# Designing a minibinder for UPF0102 protein I6B53_06580

The target is UPF0102 protein I6B53_06580, from Actinomycetaceae.

Target sequence: MQLSHRKALGRAGEEHAVALLKSAGYEVVQRNWRDGRRGELDIIAETPETTVVVEVRTRIGDLHGTPLESVDERKMRRLRGLAAAWAREHACKTHLRIDVMALTVPSTSRQEAVRQCEAGTVDLDSLGVHLQWIEALQ

Starting binder: RYVLYEAIIRFTETERGRTRDVPQRYHFQLKADASDDEAIAEALEFAKELVRLRPGLRLRQIVVRNKENGEEMEAGNFD

A model of the two together, with the target as the first chain:
Amino acid sequence: MQLSHRKALGRAGEEHAVALLKSAGYEVVQRNWRDGRRGELDIIAETPETTVVVEVRTRIGDLHGTPLESVDERKMRRLRGLAAAWAREHACKTHLRIDVMALTVPSTSRQEAVRQCEAGTVDLDSLGVHLQWIEALQ
Amino acid sequence: RYVLYEAIIRFTETERGRTRDVPQRYHFQLKADASDDEAIAEALEFAKELVRLRPGLRLRQIVVRNKENGEEMEAGNFD
């Protein structure tokens, strides 16, 4: 799959994750926050008690894989560092948590996913996306 | 249309003779016509994958909540 398609799919995944977080009672307070060249946080969302940094991973593939294999220890250390930086900049007083949302489009939907990426109108639900949302991955 | 579920999965983990509780919350979606058995199977399959990656984990309890209607289901190995 071409790089432009992967970027379109990633943007759709972030939109899907935002909608899911809102329906779950979170307020999305930041998206794509960049700490210079150190990296980027995908989504930061809040309840009155908790601030959550959500890493969104969107892919086309086999539904039998584990999302844990997609986030290694180096990535987690980077996410923790970025989250700490965000918390300092925003004087965050609530408990901070890092979640992973893995969104997997089944391989049987690959051709339609590519067509939607090219059309600029990706709807992950129509592609049969499988959600795996893991809280407090540490 | 899809329904969101929340699984609270409780493990214990023994390392160097010490045992601790390891809670894990896991959310997933299924089609609205999914059965309770399908919801439990999804949570159980994820729990098995965790044990495969961290063999010191022992599954103690799974509670799955349907976030649309608030119904809870329980499954897993208790002994």

All structures and binding effects described here are computed, not measured.

## 1. Positions 24, 25, 29 and 46

The binder receives arginine in place of Gln24, threonine in place of Arg25, methionine in place of Gln29 and tyrosine in place of Phe46. The first two originals hydrogen-bond to the backbone of target Glu135; the others touch target Leu131 and Ile134, respectively. Is this variant at least as good as its parent, the best design so far?

No, predicted binding falls far short. Met29 adds contact with target Leu20, but both backbone bonds disappear, probably loosening the binder's second strand.

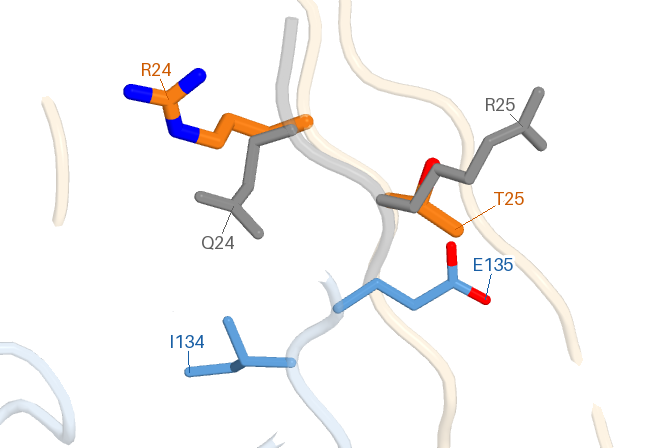
Arginine and threonine in place of Gln24 and Arg25, near target Ile134 and Glu135, with old side chains gray, new ones orange and target residues blue. Only one of the repeated predictions is pictured each time, with dashes for its possible hydrogen bonds; the description keeps to bonds found in a majority of the models.

## 2. Position 29

Threonine goes in place of Gln29, which rests against target Leu131. Would you expect weaker binding?

No, better binding is predicted, and this becomes the parent. Thr29 hydrogen-bonds to the Leu131 backbone, including through its own backbone, and binder Glu42 gains a bond to target Gln132. Threonine favors strands, which may extend the pairing between the proteins.

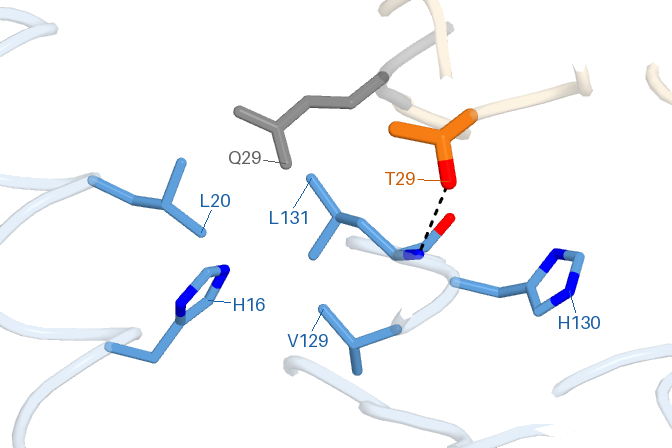
Threonine in place of Gln29, near target Val129, His130 and Leu131.

## 3. Positions 29 and 48

Take serine in place of Thr29, which bonds to target Leu131, and arginine in place of Lys48, which has no lasting target contact. Would binding improve or worsen?

Neither, by prediction, so the parent stays. Ser29 keeps the bonds and Arg48 stays clear, suggesting that threonine's methyl group is dispensable.

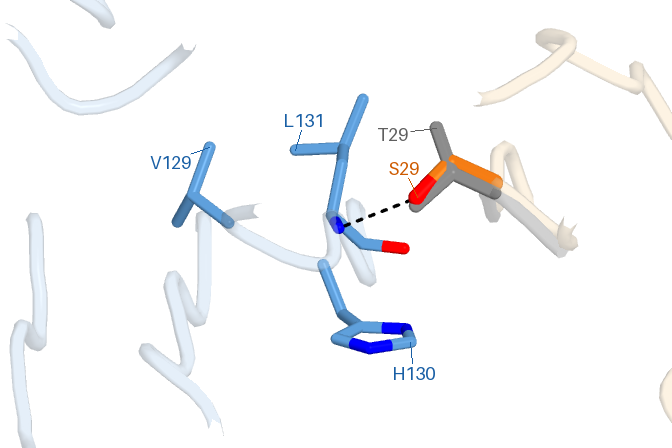
Serine in place of Thr29, near target His130 and Leu131.

## 4. Positions 46 and 49

On the binder's helix, leucine goes in place of Phe46, which touches target Pro67, Leu68 and Ile134, and aspartate in place of Glu49, which touches target Thr66 and Leu68. Better, worse or equivalent?

Better, as modelled, and both carry forward. Leu46 meets Thr66, Leu68 and Ile134, while Asp49 hydrogen-bonds to Thr66. Smaller side chains may let the helix settle closer, though neither substitution is tested alone.

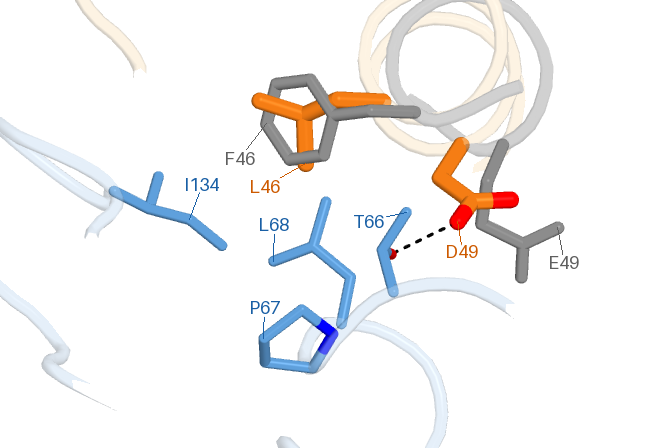
Leucine and aspartate in place of Phe46 and Glu49, near target Thr66, Leu68 and Ile134.

## 5. Position 45

Alanine goes in place of Glu45, which leans on target Thr66. Does the variant retain, exceed or fall short of the parent's binding?

It is predicted to retain it, and the parent stays. Ala45 only grazes Thr66, and binder Tyr2 loses its hydrogen bond to target His130, so neither contact seems essential.

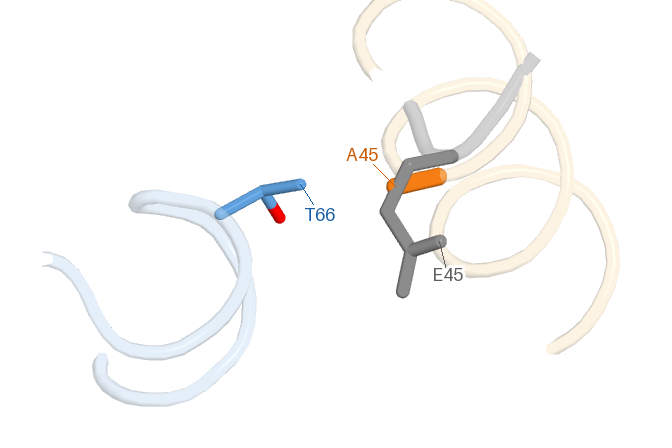
Alanine in place of Glu45, beside target Thr66.

## 6. Positions 24, 25, 49 and 50

This step puts aspartate in place of Gln24 and tyrosine in place of Arg25, both partners of target Glu135. It adds arginine in place of Asp49 and isoleucine in place of Leu50, both touching target Leu68. What happens to complex formation?

It is predicted to be strongly disfavored, with no reliable placement of the binder. Losing Asp49's bond to target Thr66 could contribute, but no contacts are available to check.

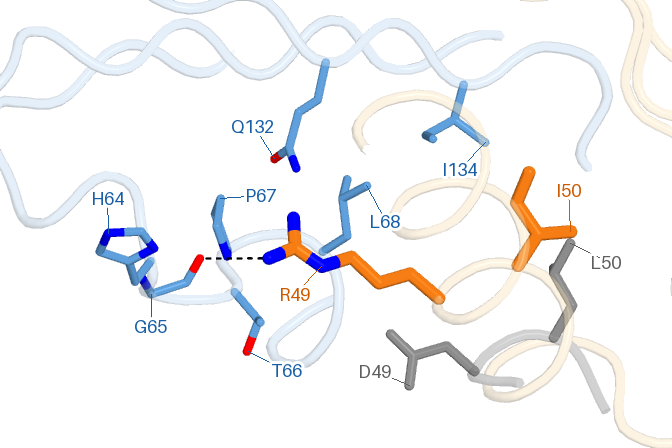
Arginine and isoleucine in place of Asp49 and Leu50, near target Thr66 and Leu68.

## 7. Positions 26 and 52

Phenylalanine goes in place of Tyr26, which hydrogen-bonds to target Gln132 and touches target Trp133 and Ile134. Alanine goes in place of Arg52, which lacks a steady partner. Does this match the parent?

No, predicted binding is far weaker. Phe26 touches only Ile134, and binder Leu46 slips off target Thr66 and Leu68. The missing hydroxyl is the likeliest cause, though it is not isolated.

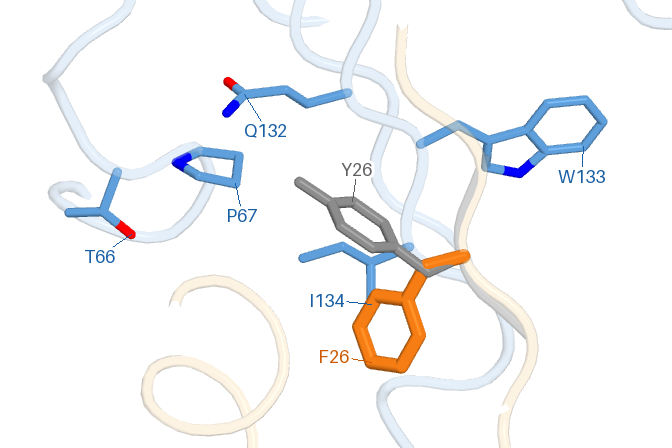
Phenylalanine in place of Tyr26, near target Gln132, Trp133 and Ile134.

## 8. Positions 25 and 29

Consider asparagine in place of Arg25, which forms a salt bridge with target Glu135, and glutamate in place of Thr29, bonded to target Leu131. Should we anticipate weaker binding?

Yes, much weaker binding is expected. The backbone bonds survive, and an ordinary hydrogen bond replaces the salt bridge. Added negative charge or poorer strand preference may matter; the contacts alone hardly explain so large a drop.

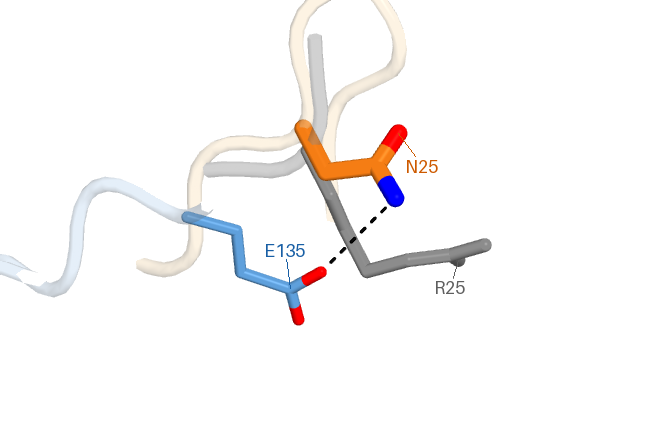
Asparagine in place of Arg25, beside target Glu135.

## 9. Positions 24, 27, 46 and 53

Lysine goes in place of Gln24 and glutamine in place of His27, both hydrogen-bonded to target Glu135. Isoleucine goes in place of Leu46 and lysine in place of Leu53, both touching target Leu68. Would this help or hurt?

It is predicted to hurt greatly, leaving the binder's position uncertain. A charge beside nonpolar Leu68 is one plausible problem among several.

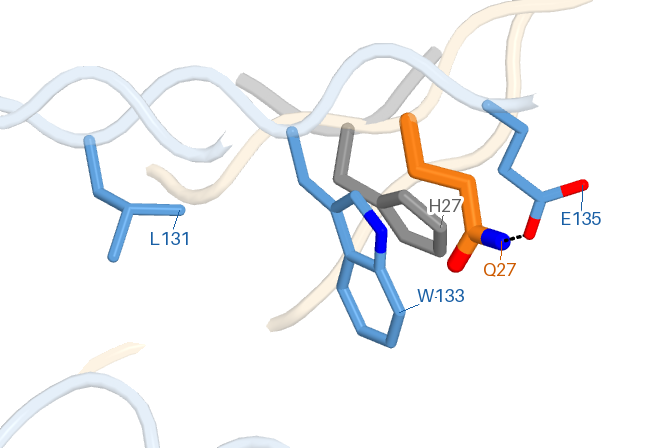
Glutamine in place of His27, near target Trp133 and Glu135.

## 10. Positions 4, 45, 46 and 49

Phenylalanine goes in place of Leu4, which grazes target Leu131. Around target Thr66, three contacting residues change: leucine in place of Glu45, lysine in place of Leu46 and isoleucine in place of Asp49. Is the result better, worse or equivalent?

Far worse, by prediction, and no trustworthy complex emerges. Lys46 may be hard to bury against target Leu68 and Ile134, and isoleucine cannot supply aspartate's side-chain hydrogen bond.

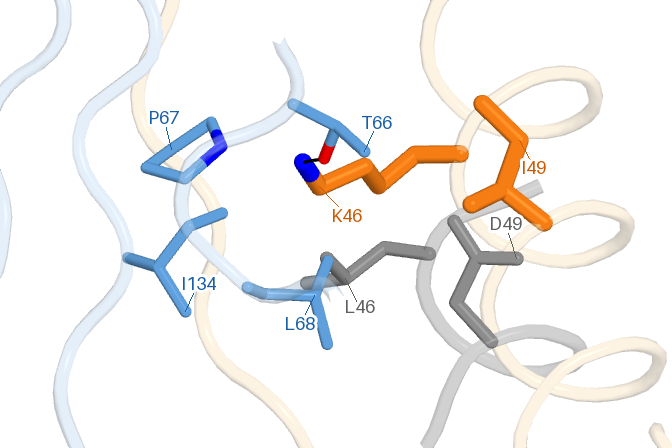
Lysine and isoleucine in place of Leu46 and Asp49, near target Thr66, Leu68 and Ile134.

## 11. Positions 2, 25, 42 and 49

This step puts glutamate in place of both Tyr2 and Arg25, lysine in place of Glu42 and leucine in place of Asp49. The originals bond to target His130, Glu135, Gln132 and Thr66, respectively. Is binding retained, exceeded or reduced?

Modelled binding falls far short. Glu25 puts a negative charge beside Glu135, Lys42 turns to the backbone of target Leu63, and Leu49 loses the Thr66 bond. Repulsion and lost bonds probably add up.

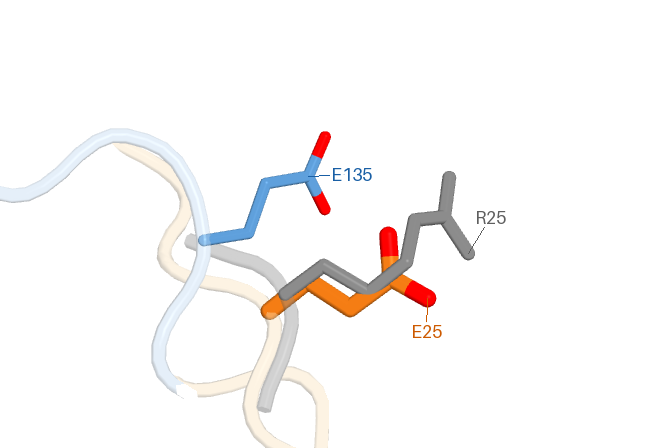
Glutamate in place of Arg25, beside target Glu135.

## 12. Position 6

Lysine goes in place of Glu6, which has no steady target contact. How does complex formation respond?

It is predicted to be essentially unaffected, and the parent stays. Lys6 finds no partner either. Binder Arg25 loses its salt bridge to target Glu135, suggesting that the bridge itself is not essential.

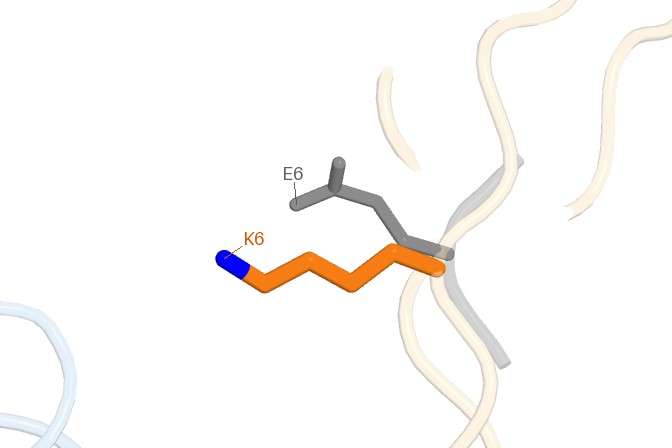
Lysine in place of Glu6, with no target residue near enough to draw.

## 13. Positions 4, 26, 28 and 46

Tyrosine goes in place of Leu4 and proline in place of Phe28, both just brushing target Leu131. Histidine goes in place of Tyr26 and proline in place of Leu46, both touching target Ile134. Does this clear the parent's bar?

No, it is predicted to bind far worse, with no dependable docking arrangement. Proline lacks a backbone hydrogen-bond donor and could disrupt both strand and helix.

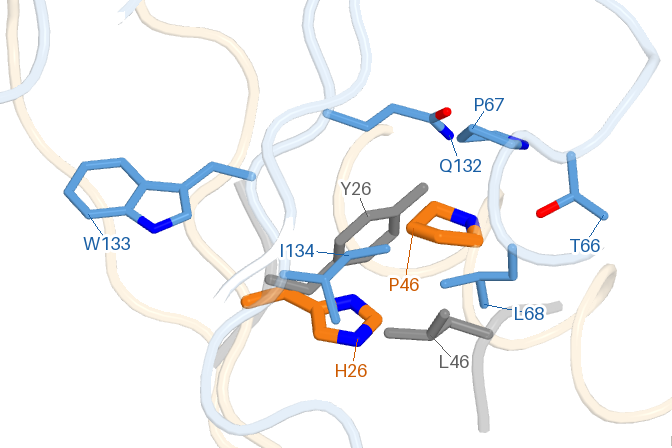
Histidine and proline in place of Tyr26 and Leu46, near target Leu68, Gln132 and Ile134.

## 14. Position 52

Glutamate goes in place of Arg52, which holds no target residue steadily. Would you anticipate a loss of binding?

No, comparable binding is predicted, and the parent stays. Glu52 is equally unengaged. This tolerance points further toward position 26 as the cause in step 7.

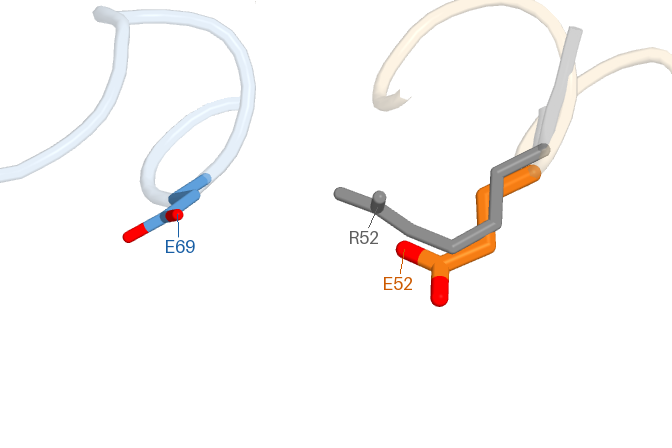
Glutamate in place of Arg52, near target Glu69.

## 15. Positions 26 and 28

Try aspartate in place of Tyr26, which spans target Gln132 to Ile134, and isoleucine in place of Phe28, which skims target Leu131. Would binding be worse or better?

Much worse, by prediction, and the binder sits differently. Asp26 touches Gln132 and bonds to the backbone of target Trp133 but misses Ile134. Tyrosine probably suits this site by offering both a ring and a hydroxyl.

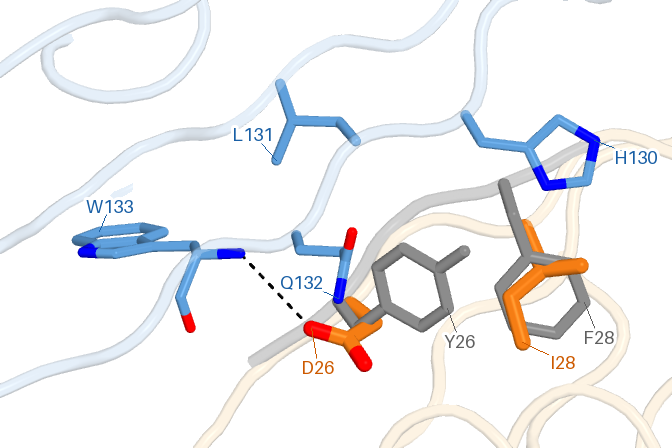
Aspartate and isoleucine in place of Tyr26 and Phe28, near target His130 to Trp133, with the old binder laid onto the new pose.

## 16. Positions 2, 15, 45 and 55

Methionine goes in place of Tyr2, which bonds to target His130, and alanine in place of Glu45, which touches target Thr66. Away from the interface come isoleucine in place of Glu15 and glutamate in place of Pro55. How does this variant rate?

It is a better predicted binder, and all four carry forward. Met2 lies against target Gly128 and His130, while Ile15 and Glu55 make no steady contact. Ala45 alone made little difference earlier, so methionine's flexible packing is a plausible but unproven explanation.

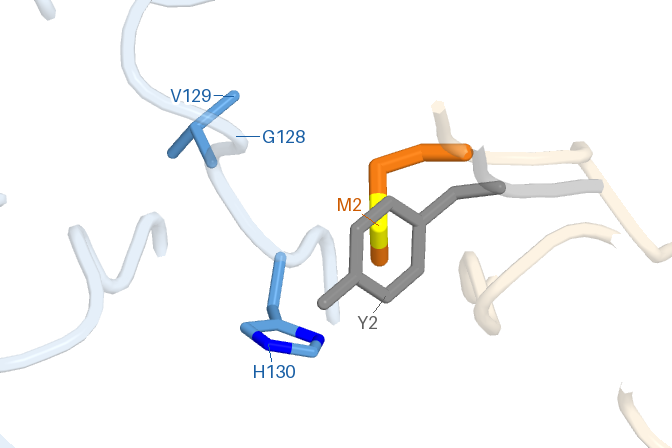
Methionine in place of Tyr2, near target Gly128 and His130.

## 17. Positions 24 and 27

Histidine goes in place of Gln24, bonded to the backbone of target Glu135, and valine in place of His27, which engages target Trp133 and Glu135. Does binding exceed, retain or fall short of the parent's?

It falls short in the prediction. His24 keeps the backbone bond, but Val27 holds only Trp133, and binder Arg25 nears the similarly charged target Arg97. The lost grip on Glu135 may outweigh new packing on target Leu137.

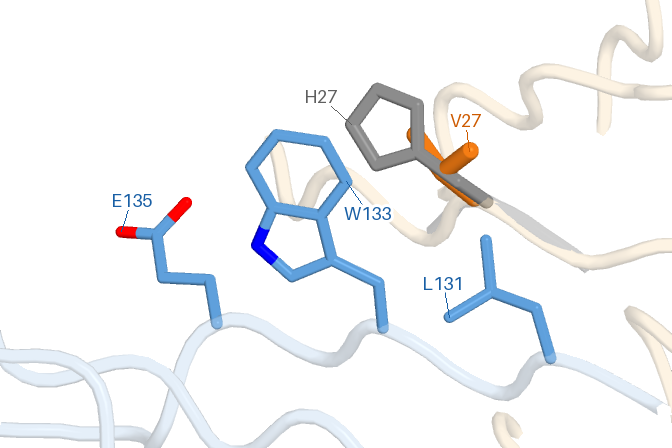
Valine in place of His27, near target Trp133 and Glu135.

## 18. Positions 25, 42, 46 and 53

Valine goes in place of Arg25 and isoleucine in place of Glu42, partners of target Glu135 and Gln132, respectively. Methionine goes in place of Leu46 and alanine in place of Leu53, both touching target Leu68. What is the effect on complex formation?

It is predicted to be disfavored. Val25 keeps the backbone pairing without the salt bridge, and Met46 adds target Pro67. Ile42 and Ala53 lose their contacts, which probably costs more.

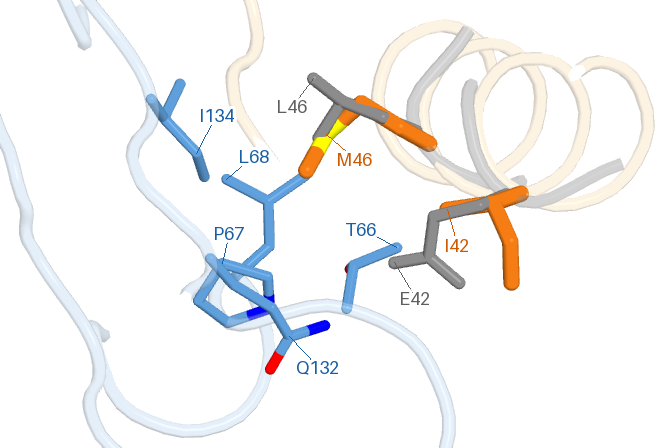
Methionine and isoleucine in place of Leu46 and Glu42, near target Leu68, Gln132 and Ile134.

## What this target wants

The best design comes from step 16, with a confidently modelled interface and far better predicted binding than the start.

Final binder: RMVLYEAIIRFTETIRGRTRDVPQRYHFTLKADASDDEAIAEALALAKDLVRLREGLRLRQIVVRNKENGEEMEAGNFD

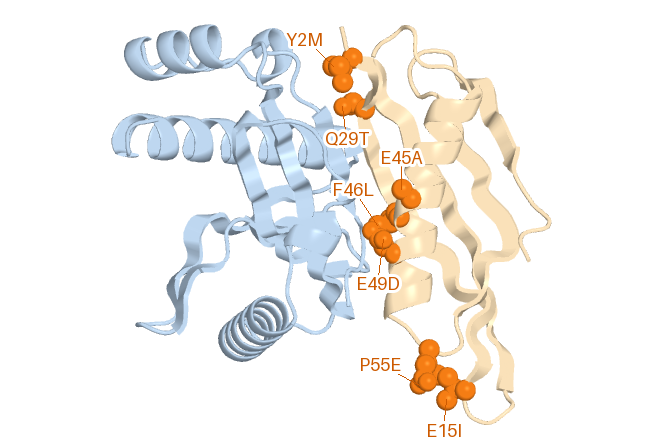
The final complex, with the target pale blue, the binder pale orange and side chains that differ from the start as orange spheres.

The predictions favor a binder strand paired with target Leu131, Trp133 and Glu135 through positions 29, 27 and 25. They favor threonine or serine at 29, tyrosine's ring and hydroxyl at 26, and Gln24, Arg25 and His27 around Glu135.

On the binder's helix, they favor leucines at 46, 50 and 53 covering target Leu68, with Asp49 and Glu42 hydrogen-bonding to target Thr66 and Gln132. Methionine at 2 suits the surface beside target His130, while positions 6, 45, 48 and 52 tolerate the changes tried.

Judging from combined substitutions, the predictions argue against negative charge beside Glu135, lysine in the leucine patch, proline in the strand or helix, and giving up Tyr26.